# Mutating a nanobody against steroid delta-isomerase

Target, a steroid delta-isomerase from Bacteroidota: MQPQAVAQGQLDAYNNQDIEAFLSWYSDDVQVFNFPDEMIYKGKDKMRERYTNAWNQNPNQKAKVLNRIVNGNTVIDKEYVTGRANGIENHVIAIYKIENGKIRRVYFIRD

Starting binder, a 123-residue nanobody: QVQLQESGGGLVQPGGSLRLSCAASGFTSGAYTSNWVRQAPGEGREWVSSIESFDDYTYYADSVKGRFTIARDNVKNTLYLLMDSLKSDDTAVYYCARNKLAGDRDIKYFDSWGQGTQVTVSS

Modelled complex:
């Protein structure tokens, strides 16, 4: 499966707020960082808690990819997140490292 | 380094309300999590609530859900804890603290701490 299809699969699940579909695109040992190397959390149990909580608070939240770069097993998405209950909208750069058809690492740039 | 100072504690009757504040000064780059932690007499520290700086996602301990509300004011650089329906079990020193790990509630990773403010709930 091409790396961009993996990144798109989790984005589509995010926008449907489908937690089981979302987690299915990630490896069991996924690591998530603030770029470049500050780990935020590891593993699907933490990921489930985070996104279930986020979507419960923000039932209309959506992410739109404005630009995508694909380089080997790396996908870089510039995302625009909207629809939060508090009205905050922001841009995020997400860097996905794909291994064996699953996202093994994520690096966020959140300026 | 950020410096944190709590205020707003006091004596309140059961069922009462208080608002705690935590003023922050100094510089923090990047995303962080702000936390309230409490320590009752003779007990260890207990995580109470968190808010993430980037997206304002909030988290609450089961013991306070529905009664406490965490909020931030970015203009004033101030963290709040709105406490309603207070119980005697809420008596504690309340601390604000920060960490870099989004969503992590393990207090050993908290790297900036205030001095605490006393909340006493008694009839």
């Amino acid at each position: 499966m091409q790396p961009q299809a993996v990144a798109q699969g989790q984005l589509d699940a995010y926008n449907n707020q489908d937690i089981e579909a979302f987690l299915s695109w990630y490896s069991d040992d996924v690591q998530v960082f603030n770029f470049p190397d500050e780990m935020i959390y590891k593993g699907k149990d933490k990921m489930r808690e985070r996104y279930t909580n986020a979507w419960n608070q923000n039932p209309n939240q959506k992410a739109k990819v404005l630009n995508r770069i694909v380089n080997g097993n790396t996908v870089i998405d510039k995302e625009y997140v909207t629809g939060r209950a508090n009205g905050i909208e922001n841009h995020v750069i997400a860097i996905y490292k794909i291994e064996n058809g699953k996202i093994r690492r994520v690096y966020f740039i959140r300026d | 380094q950020v410096q944190l100072q709590e205020s707003g504690g006091g004596l309140v009757q059961p069922g009462g309300s208080l608002r705690l504040s935590c003023a922050a000064s100094g510089f923090t780059s990047g995303a962080y999590t702000s936390n309230w932690v409490r320590q009752a007499p003779g007990e260890g520290r207990e995580w109470v609530s968190s808010i993430e700086s980037f997206d304002d996602y909030t988290y609450y301990a089961d013991s306070v859900k529905g009664r406490f509300t965490i909020a931030r004011d970015n203009v004033k650089n101030t963290l709040y804890l709105l406490m309603d329906s207070l119980k005697s079990d809420d008596t504690a020193v309340y601390y604000c603290a920060r960490n870099k790990l989004a969503g992590d509630r393990d207090i050993k990773y908290f790297d900036s701490w205030g001095q605490g403010t006393q909340v006493t709930v008694s009839s």

The site combined a helical stretch of the target, carrying E49, R50, N53, A54 and Q57, with strand residues including I40 and R110. The binder's CDR2 loop met most of that stretch and R110, while CDR3 reached target I40 and E49. Numbering runs sequentially along each chain and follows no antibody scheme.

All structures and binding outcomes here were computed, not measured. Each trial mutated the working design, meaning the best design up to that point.

## Trial 1: K100Y

Binder K100, in CDR3, had no consistent contact with the target. The K100Y variant was predicted to bind much less strongly and was discarded. It could not be placed reliably on the target, and the starting contacts did not explain why.

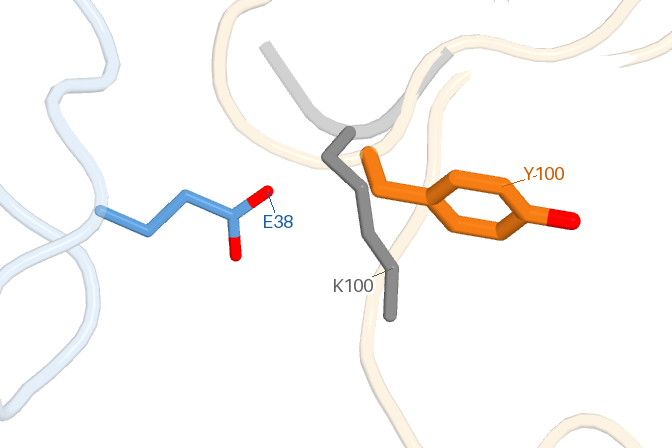
K100Y overlaid on the earlier pose near target E38, with the old side chain gray, the new one orange and target residues blue. In every panel, a dashed line is a polar contact in that particular model; the text follows the consensus of the predictions, so the two can differ.

## Trial 2: D55L

Binder D55, in CDR2, formed a salt bridge with target R50. What D55L produced was much weaker predicted binding, so aspartate stayed. No dependable pose emerged. Leucine is similar in size but cannot pair with arginine's charge, which probably mattered here.

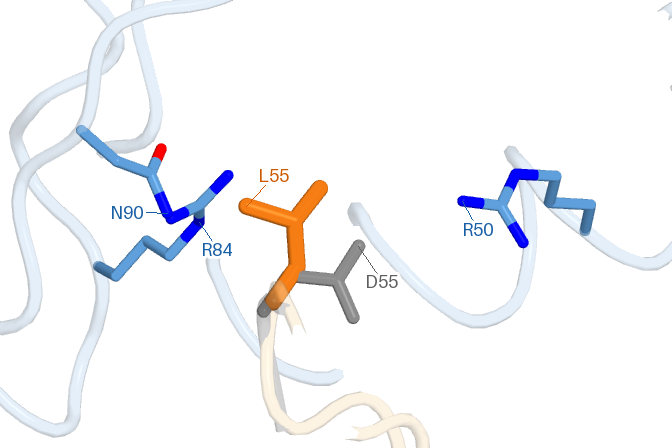
D55L overlaid on the earlier pose, with target R50, R84 and N90.

## Trial 3: S53D, A102G and R105D

Consider S53D, A102G and R105D together. Binder S53 had no stable contact, A102 grazed target I40 and R50, and binder R105 paired with target E49. Relative to the working design, predicted affinity fell sharply, and the set was dropped. The variant had no clear placement. Aspartate at 105 may have repelled target E49, although the other mutations could have contributed.

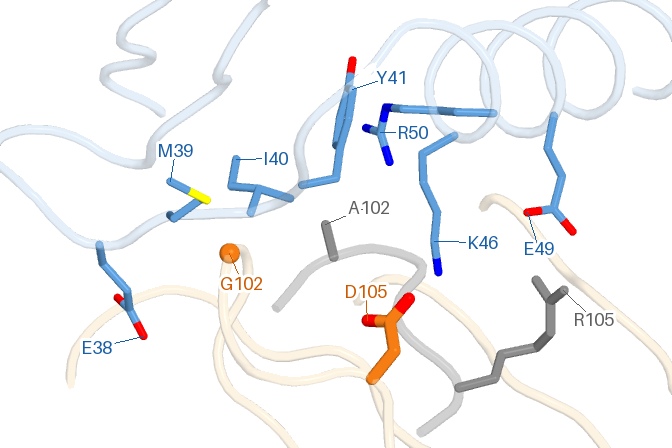
A102G and R105D overlaid on the earlier pose, with target residues including I40, E49 and R50.

## Trial 4: E52D, L101Y and R105N

Binder E52 and R105 formed salt bridges with target R50 and E49, respectively, and binder L101 rested against target I40. The E52D, L101Y and R105N variant was expected to bind far less strongly and was rejected. Its pose was uncertain. A shorter acid, a bulkier ring and a lost positive charge were all plausible causes.

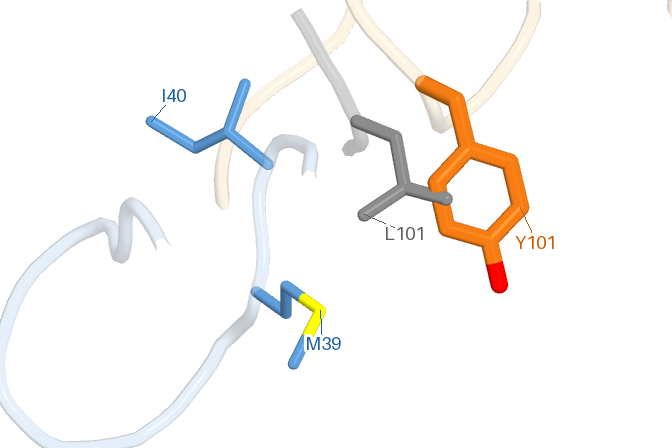
L101Y with target M39 and I40.

## Trial 5: E52Y, F54E and L101W

Binder E52 paired with target R50, while binder F54 and L101 lay against target R110 and I40, respectively. Together, E52Y, F54E and L101W produced much weaker modelled binding, and none was kept. No reliable complex resulted. Any attraction between the new glutamate and target R110 apparently failed to offset the other changes.

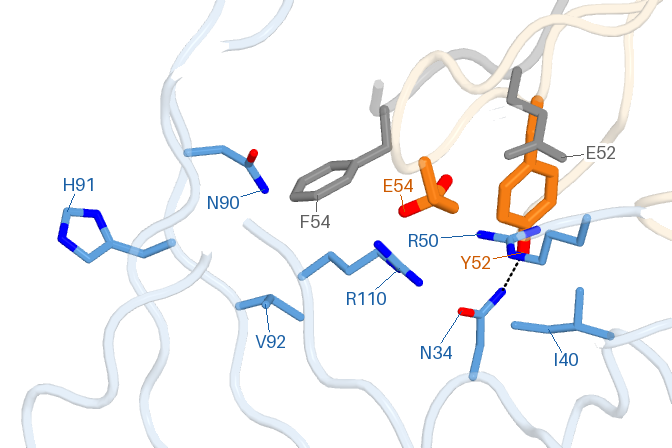
F54E and E52Y with target residues including I40, R50 and R110.

## Trial 6: A31D

Consider A31D, in CDR1, where alanine only brushed target N34. Computed affinity dropped steeply, so alanine remained. The variant found no convincing pose. Removing water from a charged group at an interface can be costly, but so light a contact did not explain the size of the loss.

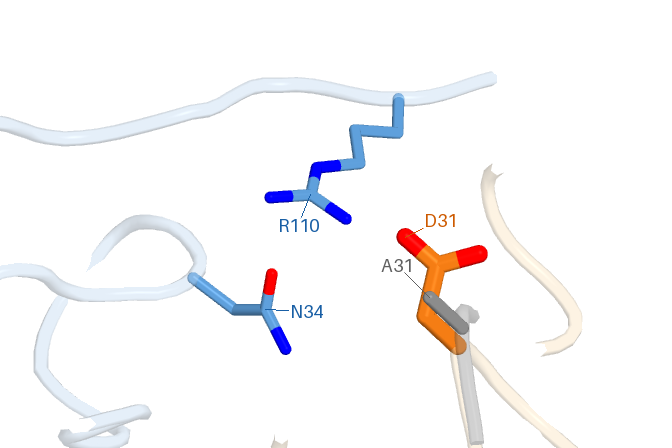
A31D overlaid on the earlier pose, with target N34 and R110.

## Trial 7: D56I

Binder D56, in CDR2, made marginal contact with target I88. The D56I variant was predicted to bind less strongly and was set aside. Its position on the target was unresolved, leaving the cause unclear. A hydrophobic neighbour was apparently not enough to make isoleucine suitable.

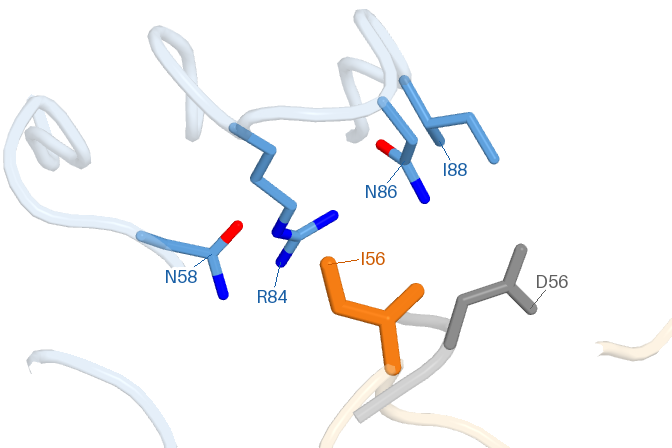
D56I with target N58, R84, N86 and I88.

## Trial 8: G103L

Binder G103, in CDR3, had no consistent contact with the target. What G103L produced was much tighter predicted binding, and this variant became the working design.

The leucine packed against target Y41, K46 and R50, with a hydrogen bond between its backbone and that of target I40, and another backbone hydrogen bond to K46. The pose shifted: binder D55 gained packing and a salt bridge with target R84, and binder Y59 met target E49. Lysine and arginine have hydrocarbon stems beneath their charged tips, so together with tyrosine they can offer leucine a nonpolar surface. Replacing flexible glycine may also have steadied the loop.

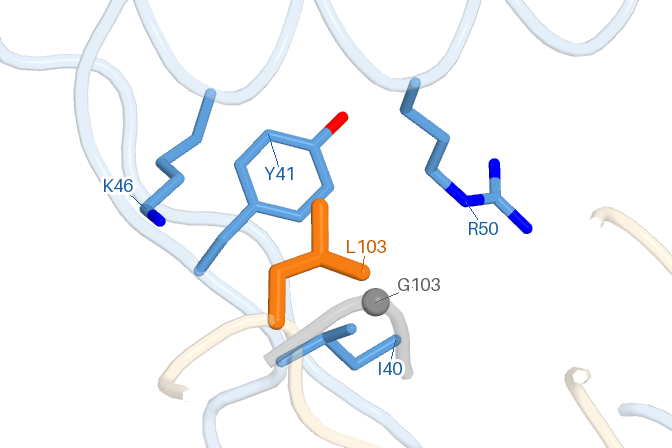
G103L with target I40, Y41, K46 and R50.

## Trial 9: A102G

Consider A102G alone. Binder A102 lightly touched target M39 and I40. Relative to the working design, predicted affinity was lowered, and alanine was retained.

Glycine still grazed target I40, and binder A31 gained a backbone hydrogen bond to target E38. However, binder L103 lost its backbone bond to target I40, binder D55 its packing against target R84, and binder D56 a hydrogen bond to target N86. A more flexible loop may have loosened contacts beyond the mutation itself.

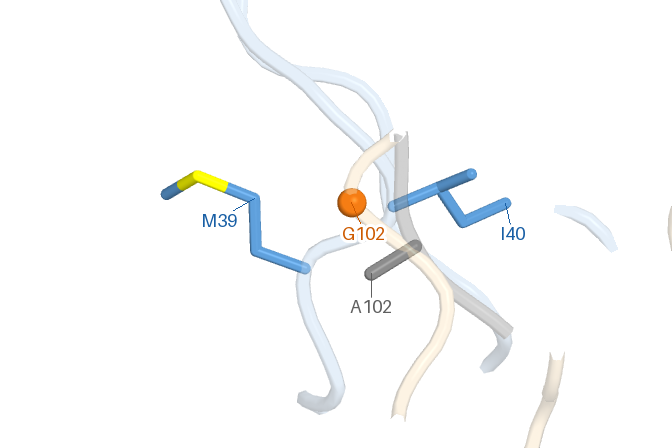
A102G with target M39 and I40.

## Trial 10: E52D, D55F and R105G

Binder E52 paired with target R50, and binder D55 with target R50, R84 and R110. Binder R105 bridged to target E49 while lying near the like charge of K46. The E52D, D55F and R105G variant was expected to bind far less strongly and was rejected.

In a shifted pose, binder D52 and G105 had no lasting contacts. The new F55 lay against target I40 and F108 and made a backbone hydrogen bond to R84. The added packing probably could not repay the salt bridges lost at all three positions.

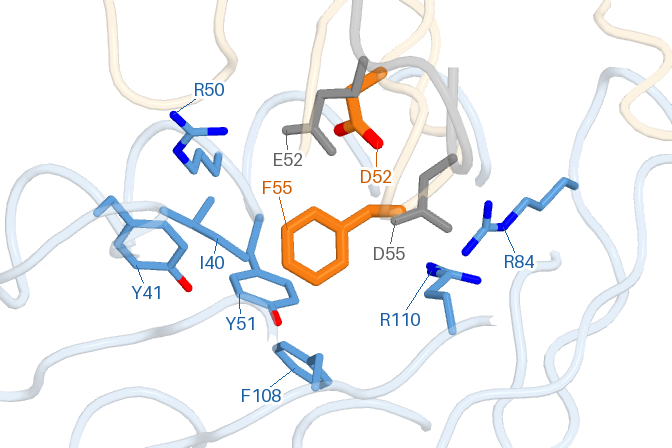
D55F and E52D with target residues including I40, R50, R84 and F108.

## Trial 11: S29F, F54Y and A102I

Binder S29 had no stable contact, F54 lay against target R110, and binder A102 brushed target M39 and I40. Together, S29F, F54Y and A102I produced tighter modelled binding, and all three entered the working design.

Binder F29 still had no regular partner, and Y54 kept the packing against target R110. The new I102 packed against target I40, Y41 and R50, taking over the backbone bond to I40 from binder L103. Binder Y57 gained a hydrogen bond to target R84, although some other CDR2 contacts disappeared. The contacts suggested that isoleucine filled space left by alanine, but no variant isolated its contribution.

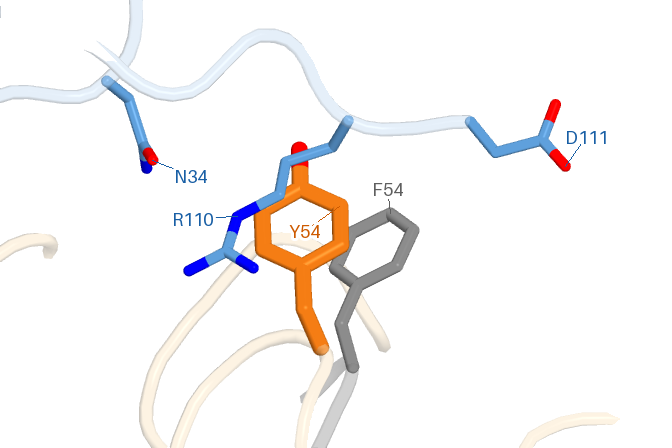
F54Y with target N34, R110 and D111.

## Trial 12: Y54L, Y59F and L103F

Consider Y54L, Y59F and L103F. Binder Y54 and Y59 rested on target R110 and N53, respectively, and binder L103 on target Y41, K46, E49 and R50. Computed affinity was greatly lowered, and the set was discarded.

Binder L54 and F59 kept their packing partners, but F103 merely skimmed target K46. Hydrogen bonds from binder Y57 to target R84 and from binder T58 to target N53 also vanished. The rigid ring may have fitted poorly where leucine had nestled, though the three effects could not be separated.

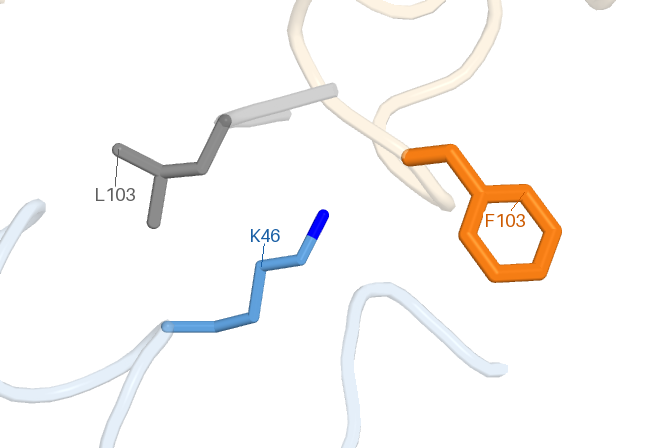
L103F beside target K46, with the old binder overlaid on the new pose.

## Trial 13: R105Y

Binder R105 formed a salt bridge with target E49. The R105Y variant was predicted to bind much less strongly, so arginine stayed. No trustworthy pose was found. This single mutation suggested that the charge pair mattered, consistent with the mixed trials that put aspartate, asparagine or glycine here.

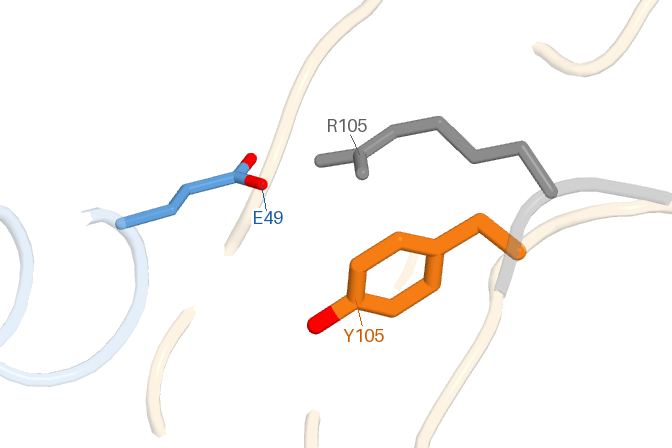
R105Y overlaid on the earlier pose, with target E49.

## Trial 14: Y54Q, D55W and T58H

Binder Y54 lay against target R110. Binder D55 paired with three target arginines and hydrogen-bonded to N90, while binder T58 hydrogen-bonded to target N53 and Q57. What Y54Q, D55W and T58H produced was far weaker predicted binding, and none was carried forward.

The new Q54 hydrogen-bonded to target N34 and R50, binder W55 packed against target R50, R84, V92 and F108, and binder H58 preserved threonine's bonds. Yet the salt bridges at 55 were gone, and binder L103 left target Y41. Plentiful new contacts apparently could not replace well-matched charges, though any of the mutations may have contributed.

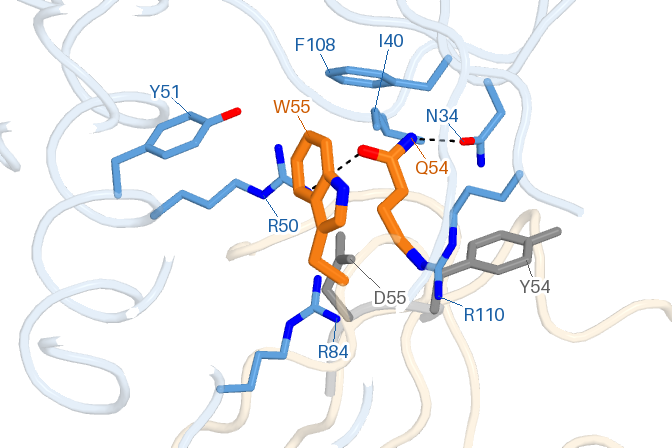
D55W and Y54Q with target residues including N34, R50, R84 and R110.

## Trial 15: E52W

Consider E52W, at the binder glutamate paired with target R50. Relative to the working design, expected affinity fell sharply, and glutamate was retained. The variant could not be positioned with confidence. Lost charge, added bulk or both may have been responsible.

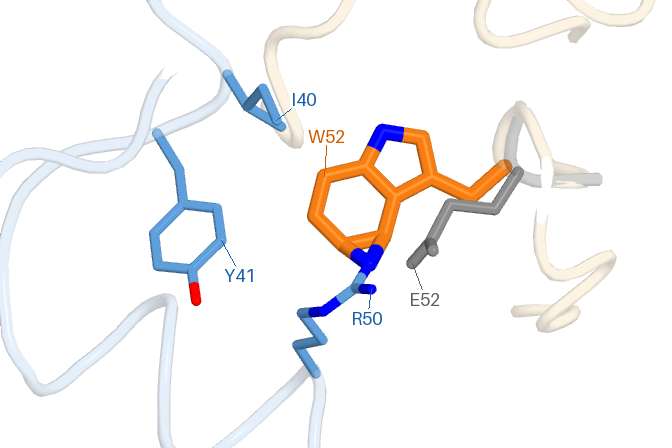
E52W with target I40, Y41 and R50.

## Trial 16: Y59T

Binder Y59 lay against target N53. The Y59T variant was predicted to bind far less strongly and was dropped. It had no well-defined pose. Threonine was probably too short to cover the helix surface that an aromatic ring had reached.

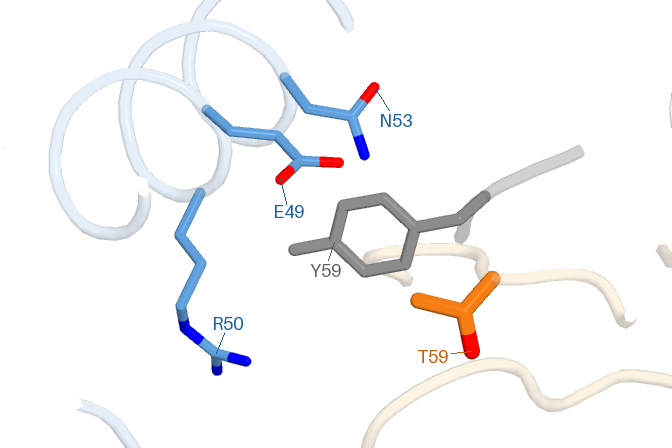
Y59T with target E49, R50 and N53.

## The final design

The best design came from trial 11 and carried S29F, F54Y, A102I and G103L. It was predicted to bind much more strongly than the start, with moderate confidence in the modelled interface.

Final sequence: QVQLQESGGGLVQPGGSLRLSCAASGFTFGAYTSNWVRQAPGEGREWVSSIESYDDYTYYADSVKGRFTIARDNVKNTLYLLMDSLKSDDTAVYYCARNKLILDRDIKYFDSWGQGTQVTVSS

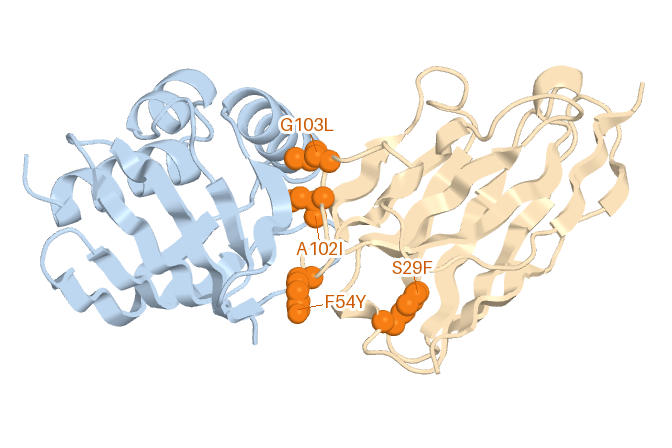
The final complex, with the target pale blue, the binder pale orange and side chains that differ from the start as orange spheres.

## What this target wants from a binder

In CDR2, the predictions favored acids facing the target's arginines: glutamate at 52 for target R50, and aspartate at 55 for target R50, R84 and R110. Around them, aromatic residues at binder 54, 57 and 59 supplied packing, and binder T58 hydrogen-bonded to the helix.

In CDR3, they favored aliphatic side chains at 101 to 103, against target I40, Y41 and the neighbouring helix, with the clearest evidence for leucine at 103. Positive residues flanked this patch in the final model: binder K100 paired with target E38, perhaps explaining its earlier sensitivity, and binder R105 with target E49.

The predictions argued against trading these charge pairs for hydrophobic bulk, and against aspartate at binder 31, isoleucine at 56, glycine at 102 or threonine at 59. Aromatic rings at 101 or 103 and a shorter acid at 52 also fared poorly, although they were tried only alongside other mutations.